The target was arsenate reductase from Ignatzschineria.

Target sequence: MIVYGIKNCDTMKKAFTWLDNHKIDYQFQDYRNPPLPAETLLELIDKIGLDQLVNKRSTSWRALSESEKKSVMERSEAVAILQAHPTLIKRPVVVTADQAFVGFSDALYSETFLK

Starting binder sequence: SEDERRERRLMEAINYVPDKLDDLLDKLEEYRQGRIPWRRLRRAFRRLVRLMRRLYRRYRRFRAASPEARREVFALMRVLRMAAVEIREAHAAR

Folding the sequences together gives this model.
């Protein structure tokens, strides 16, 4: 299982603590430095969808031009923008053998990993 | 050079502040949903204002800061000002 995100984030810390407390193994991969490769981003877009993957509440979203906001929601244009502004991507992104999803809550993780 | 080292440190700070601004925006949403009290949101906001003030002071002391660094600092200031308005509005709605 791979967990993508950035370490300097309260939500990531909550997710790591939950996984550690439940003895669930994972690999962490930072998605800012370096930015994720195009192939990886396309897989996430295809599995999760841009509507779920893009954080429209983020600082990075608020800083985008109107043109960039439209472009990042189009598969053909999204990769370059997400590579330039990785914090547009919601965190955590979790990829297992069977699933891909974003965000953290106790309910989500309990439903996913404890059943 | 010294200027290159100062630019690098400024850019590192510029990258750190957005992470904490995003943490604040997440807390604003939790507050709107009734999941945290006003005191927690207010504290997060005040901490971020202090971080932004430190970033701005560092930027001002570095006269050779790149146009990119300048743009990023002012963009962060704008987003923080917008967030402050939203926080006040959310509090008033309660």

All structures and effects on binding described here were computed by a predictive model, and none was measured.

The first mutant changed binder Asp19 to Trp and Asp22 to Trp, both in helix 1. Asp19 had formed a salt bridge with target Arg32, while Asp22 had rested against target Ser58 and hydrogen-bonded to the side chain and backbone of Thr59. The pair was predicted to weaken binding, so the starting design remained the baseline. The model could not place the mutant reliably, perhaps because bulky rings could not reproduce the polar contacts of the small carboxylates.

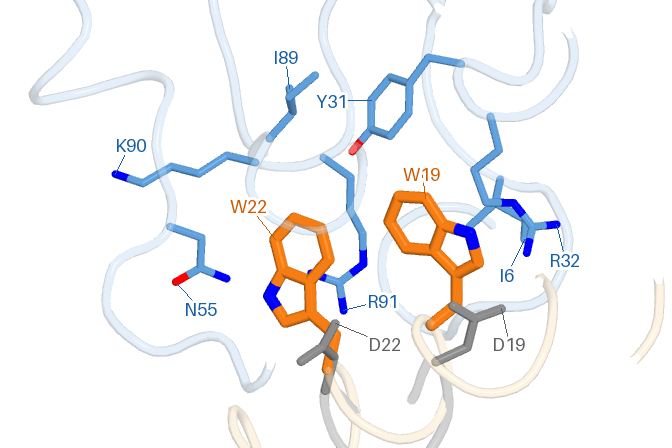
Asp19 to Trp and Asp22 to Trp near target Arg32, Asn55 and Arg91, with old side chains gray, new ones orange and target residues blue. These views use one predicted model apiece and draw its polar contacts as dashes; some don't hold up in repeat predictions, and the text doesn't count them.

Next came Glu30 to Trp in helix 1 and Met82 to Glu in helix 3. Glu30 had paired with target Lys14, and Met82 had only grazed target Arg62. The replacements were predicted to be harmless but no help, and were not kept. Trp30 found no lasting partner and binder Leu25 left target Ser58, while binder Asn15 gained a backbone hydrogen bond with target Arg32. The Lys14 salt bridge appeared dispensable.

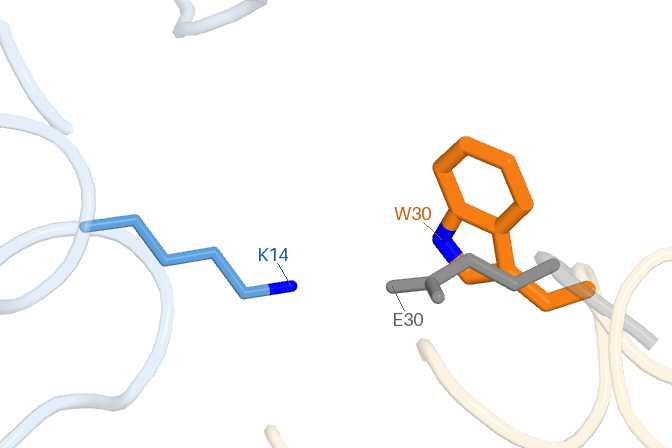
Glu30 to Trp beside target Lys14.

Tyr16 to Gln replaced a helix 1 ring lying against target Asn8, and the accompanying Glu86 to Gln neutralized a helix 3 acid paired with target Arg62. This mutant ranked worse. Its binding position was uncertain, and either the lost packing or the lost charge could have been responsible.

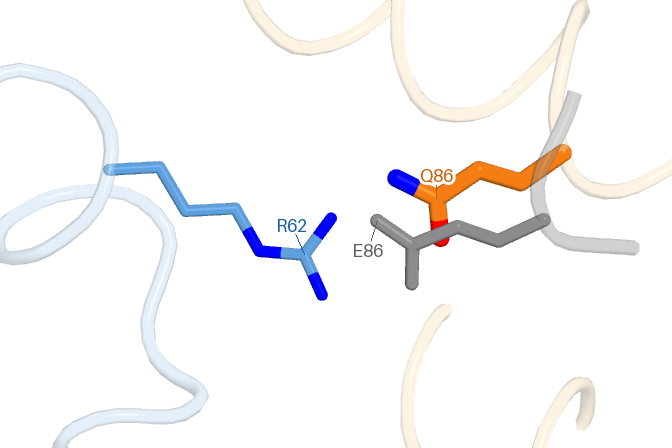
Glu86 to Gln beside target Arg62.

Leu21 to Gln in helix 1 was combined with Ala83 to Glu in helix 3. The leucine had leaned on target Thr59, and the alanine had brushed target Arg62. The calculation disfavored the combination. With no dependable model of the complex, contacts could not show which replacement was at fault.

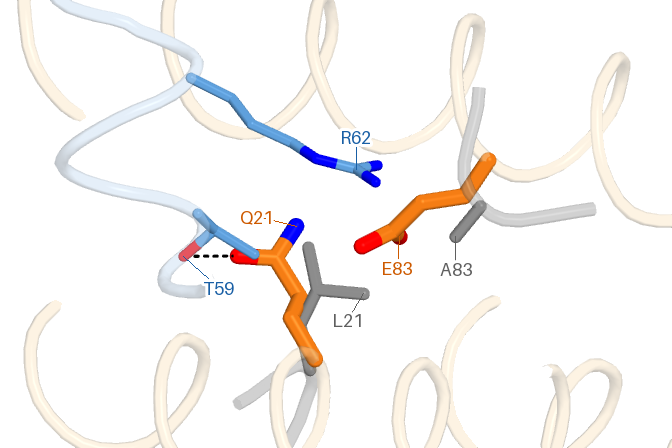
Leu21 to Gln and Ala83 to Glu with target Thr59 and Arg62.

Another mutant carried Lys20 to Met and Glu86 to Trp. Lys20, in helix 1, had sat near the like charge of target Lys13, whereas Glu86 had complemented target Arg62. Together the replacements were predicted to be harmful, and no clear binding arrangement emerged. Losing the salt bridge may have outweighed any relief from repulsion.

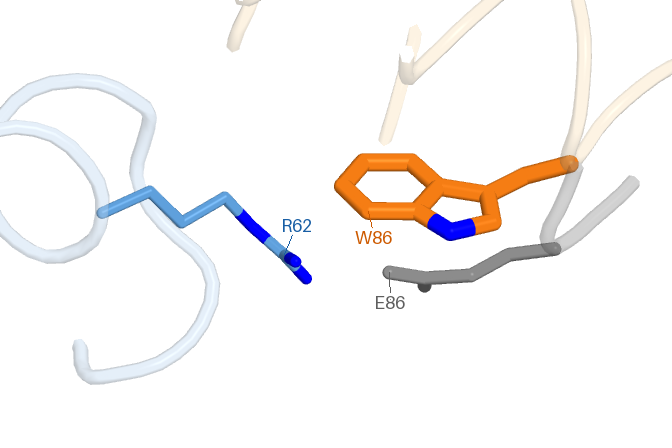
Glu86 to Trp beside target Arg62.

Glu30 to Phe and Glu86 to Phe put aromatic rings in place of the acids paired with target Lys14 and Arg62. Binding was predicted to weaken, and the binder's placement became unreliable. Since Glu30 had been removed earlier without evident cost, position 86 was the likelier cause.

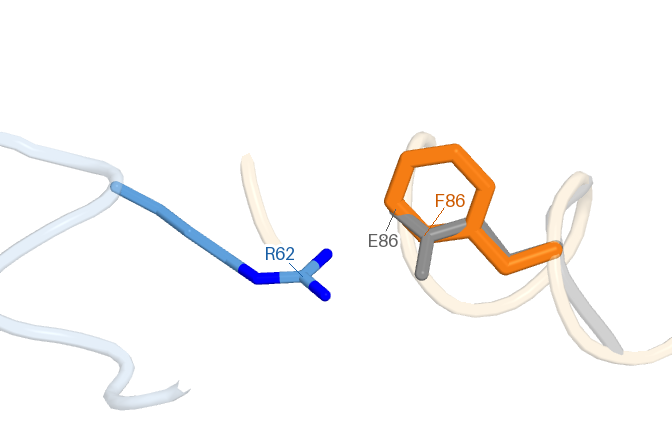
Glu86 to Phe near target Arg62, with the mutant laid onto the earlier design's pose.

In the middle of helix 1, Asp23 to Glu was tried with Asp26 to Pro. Asp23 had touched target Asp10 despite their like charges, hydrogen-bonded to its backbone and paired with target Arg91. Asp26 had bridged target Arg57 and Arg91. The mutant ranked below the baseline and gave no trustworthy complex. Proline may have distorted the helix as well as removing a charge, and the longer glutamate may have fitted poorly.

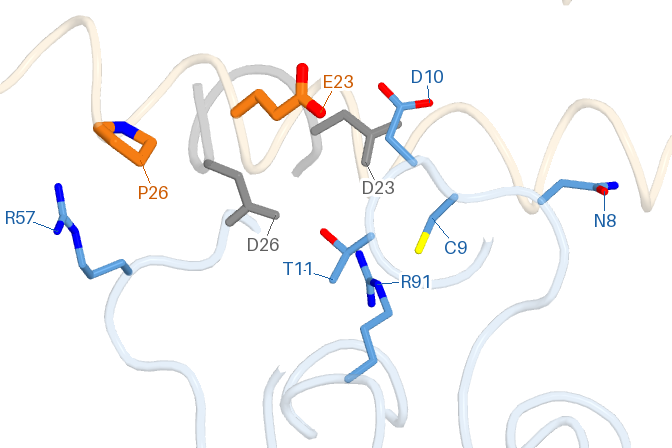
Asp23 to Glu and Asp26 to Pro among target Asp10, Arg57 and Arg91.

Leu25 to Phe in helix 1 came with Glu72 to Lys in helix 3. Leu25 had lain against target Ser58 and Arg62, while Glu72 had no consistent target contact. This pair was predicted to strengthen binding and became the baseline. Phe25 and binder Met82 now both pressed against Arg62, although binder Asp26 lost its salt bridge to target Arg57. A broad ring can suit arginine's long, flat-tipped side chain, making Phe25 the plausible contributor, but an indirect effect from Lys72, still out of contact, could not be excluded.

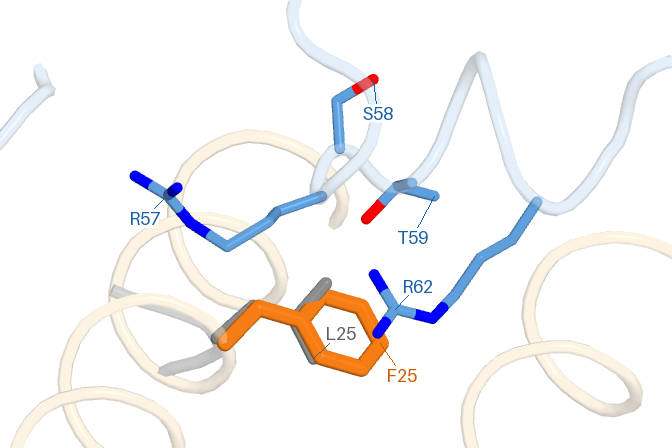
Leu25 to Phe among target Arg57, Ser58, Thr59 and Arg62.

On that background, Leu21 to Gln was paired with Ala75 to Gln in helix 3. Leu21 had contacted target Thr59, and Ala75 had lacked a regular partner. The calculation favored this mutant, and both replacements were carried forward. Gln21 kept the Thr59 contact and added a hydrogen bond, while Gln75 reached target Ala63. Either could have helped, and the result suggested that Glu83 had been the problem in the earlier Gln21 mutant, though the backgrounds differed.

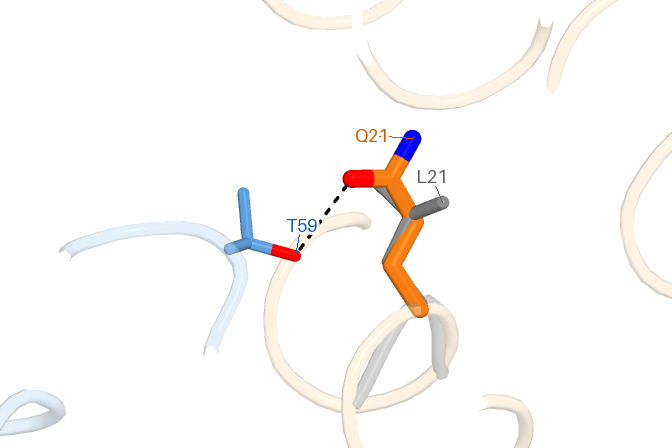
Leu21 to Gln beside target Thr59.

Asp19 to Asn was then tested with Arg94 to Gln at the binder's tail. In this baseline Asp19 touched target Cys9 and paired with target Arg32, while Arg94 made no sustained contact. The mutant ranked worse. Asn19 only skimmed target Ile6, Asn8, Arg32 and Arg91, and Gln94 stayed unengaged. Because asparagine is close to aspartate in size, the missing charge was the likely explanation.

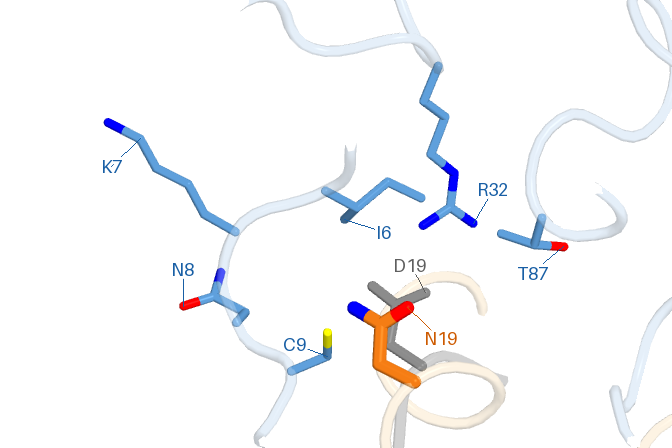
Asp19 to Asn near target Ile6, Asn8, Cys9 and Arg32.

Gln21 to Leu reverted the residue hydrogen-bonded to target Thr59, and Arg78 to Met altered a helix 3 residue at the fringe of target Arg62 and Ala63. Predicted binding was essentially unchanged, so the baseline stood. Leu21 scarcely reached Thr59, and Met78 had no stable contact. Unless the replacements offset each other, the Gln21 hydrogen bond mattered little, hinting that Gln75 had supplied more of the earlier gain.

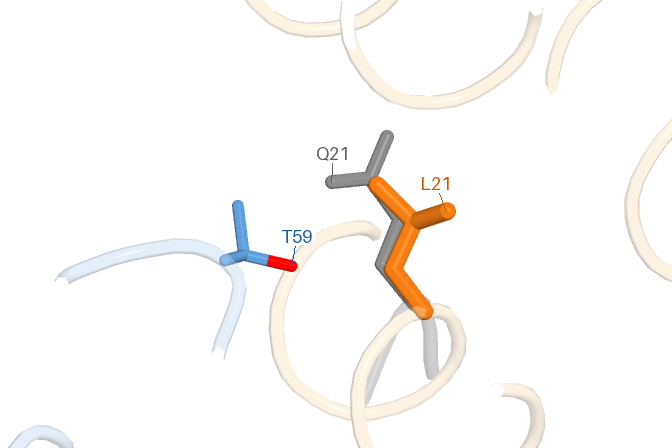
Gln21 to Leu beside target Thr59.

Pro18 to Gly in helix 1 was joined by Ala69 to Ser in helix 3. Pro18 had sat against target Thr59, and Ala69 had not engaged the target. This mutant ranked far better and became the baseline. Gly18 hardly touched Thr59 and Ser69 found no partner, but binder Asn15 settled against target Arg32, and Phe25 against target Arg57. Removing a rigid proline may have let helix 1 seat more closely, although neither replacement was tested alone.

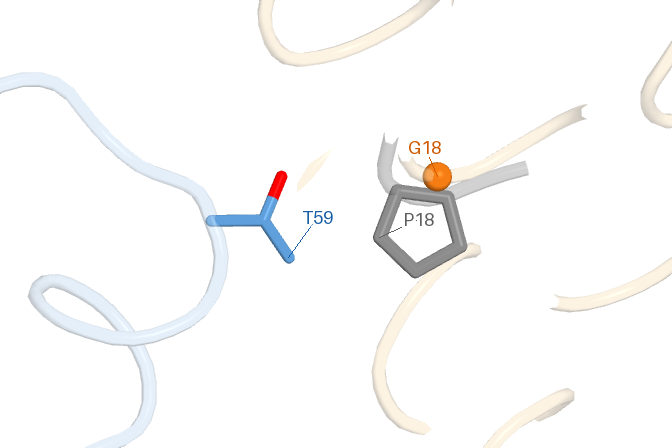
Pro18 to Gly beside target Thr59.

Asp19 to Ala and Glu86 to Trp replaced the acids paired with target Arg32 and Arg62, the former also touching target Cys9. They were predicted to weaken binding greatly. The model found no convincing placement, plausibly because both contacting helices had lost a charged anchor.

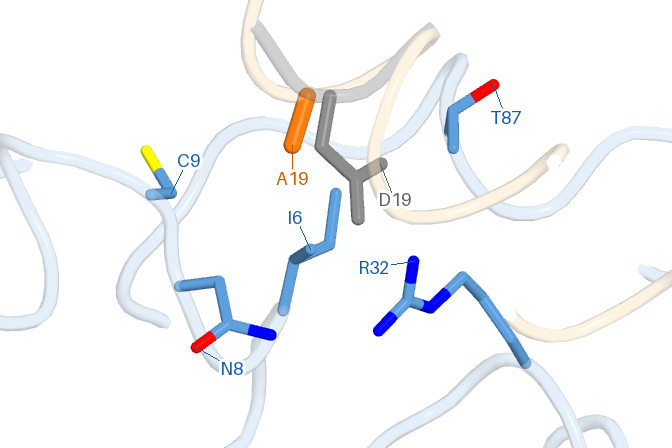
Asp19 to Ala near target Asn8, Cys9 and Arg32.

The next mutant combined Asp22 to Phe, at the contact with target Ser58 and Thr59, and Glu86 to Asp, which shortened the acid facing target Arg62. It was strongly disfavored by the calculation. The binder shifted, with Phe22 lying against target Ile6, Thr87 and Arg91. Asp86 kept the Arg62 salt bridge and hydrogen-bonded to Thr59, but binder Asp19, Lys20 and Gln21 lost interactions with target Cys9, Asp10 and Thr59, respectively. The ring probably displaced the binder, and the new contacts apparently could not compensate.

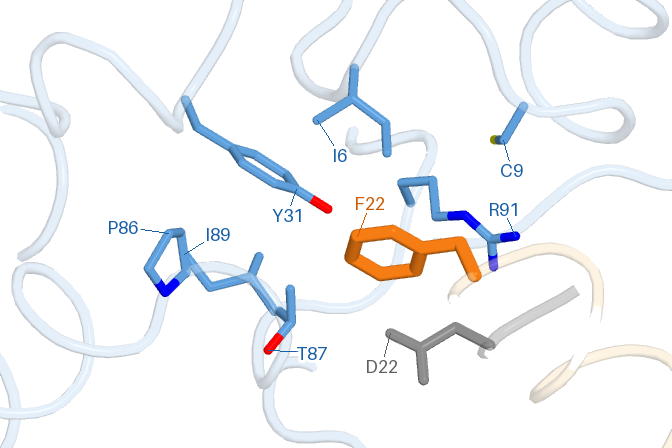
Asp22 to Phe among target Ile6, Thr87 and Arg91.

Asp22 to Asn was tried alongside Phe25 to Ser. Asp22 had held target Ser58 and Thr59, and Phe25 had lain across target Arg57 and Arg62. The pair was predicted to be very harmful. Asn22 preserved the aspartate's contacts, while Ser25 touched Arg57 and hydrogen-bonded to its backbone but did not reach Arg62. The salt bridge from binder Asp26 to Arg57, which had returned in the baseline, disappeared. Lost aromatic packing was a likely cause, though the charge at position 22 may also have mattered.

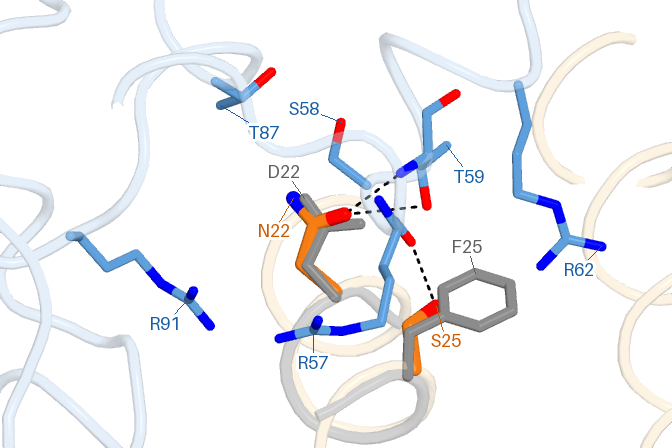
Asp22 to Asn and Phe25 to Ser with target Arg57, Ser58, Thr59 and Arg62.

Tyr16 to Leu and Asp19 to Tyr changed the ring resting on target Asn8 and the acid beside target Cys9 and Arg32. The result ranked far worse. Leu16 lost contact, while Tyr19 met target Ile6, Arg32 and Thr87 and hydrogen-bonded to Arg32. Binder Asn15 slipped off Arg32, binder Lys20 lost its hydrogen bond to Asn8, and target Arg91 switched its salt bridge from binder Asp23 to Asp22. A bulky neutral residue seemed a poor substitute for Asp19, and losing Tyr16 may have added to the cost.

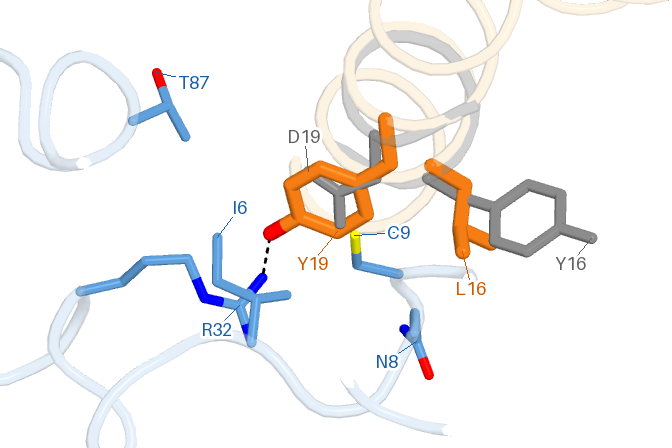
Tyr16 to Leu and Asp19 to Tyr near target Ile6, Asn8, Arg32 and Thr87.

Asn15 to Gln lengthened a helix 1 residue touching target Arg32, and Ser69 to Ile changed one with no regular partner. The calculation disfavored them. Gln15 still touched Arg32 and Ile69 remained unengaged, so the contacts did not explain the decline.

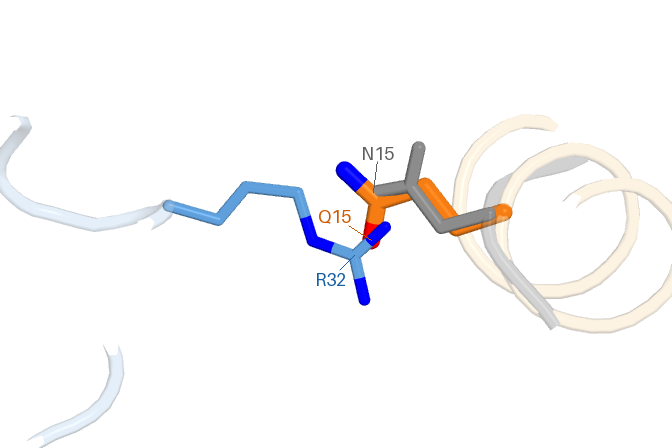
Asn15 to Gln beside target Arg32.

Lys20 to Leu was combined with Glu86 to Tyr. Although still near target Lys13, Lys20 in this baseline hydrogen-bonded to the backbone of target Asn8 and paired with target Asp10, while Glu86 paired with target Arg62. Binding was predicted to weaken sharply. Leu20 lost contact, Tyr86 only grazed Arg62, binder Phe25 and Glu29 came away from target Arg57, and binder Met82 left Arg62. Removing both charges probably loosened the neighboring packing too.

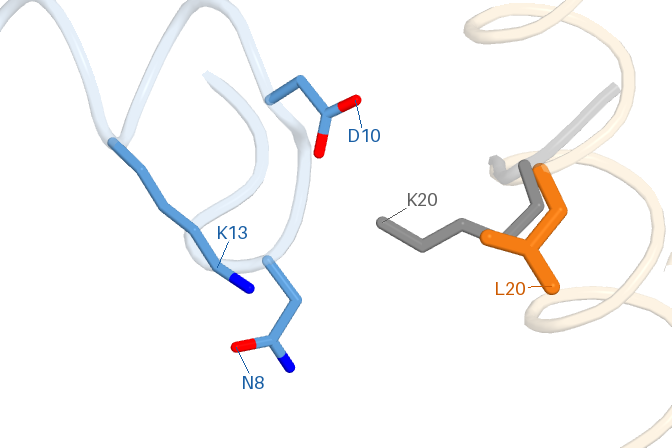
Lys20 to Leu near target Asn8, Asp10 and Lys13.

The best design overall carried Pro18 to Gly, Leu21 to Gln, Leu25 to Phe, Ala69 to Ser, Glu72 to Lys and Ala75 to Gln. It ranked far better than the start, and its interface was predicted with confidence.

Final binder sequence: SEDERRERRLMEAINYVGDKQDDLFDKLEEYRQGRIPWRRLRRAFRRLVRLMRRLYRRYRRFRAASPESRRKVFQLMRVLRMAAVEIREAHAAR

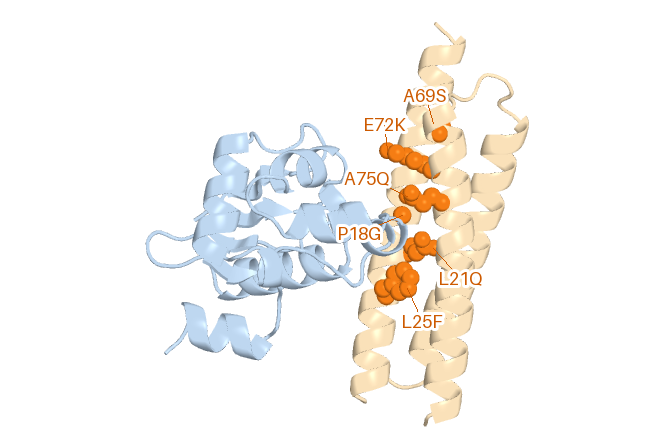
The whole final complex, with the target pale blue, the binder pale orange and side chains that differ from the start as orange spheres.

Against this arginine-rich site, the predictions favored a row of short acids along binder helix 1: Asp19 for target Arg32, Asp22 for Ser58 and Thr59, Asp23 for Arg91, and Asp26 for Arg57 and Arg91. In helix 3 they favored keeping Glu86 opposite target Arg62. Every mutant that altered it ranked worse, although each carried another replacement. Binder Lys20 and Lys27 supplied positive charge for target Asp10.

Around those charges, the favored design placed an aromatic ring at binder position 25 against target Arg57 and Arg62, Tyr16 against target Asn8, and nonpolar Val79 and Met82 along Arg62. Gln75 reached target Ala63, and position 18 held glycine instead of proline. Binder position 21 appeared to accept glutamine or leucine, and positions 30 and 78 seemed tolerant. Since replacements always came in pairs, these assignments remained inferences. The predictions argued most consistently against neutralizing the central acids or exchanging them for bulky rings, and also against proline within the contacting helix and a small residue at position 25.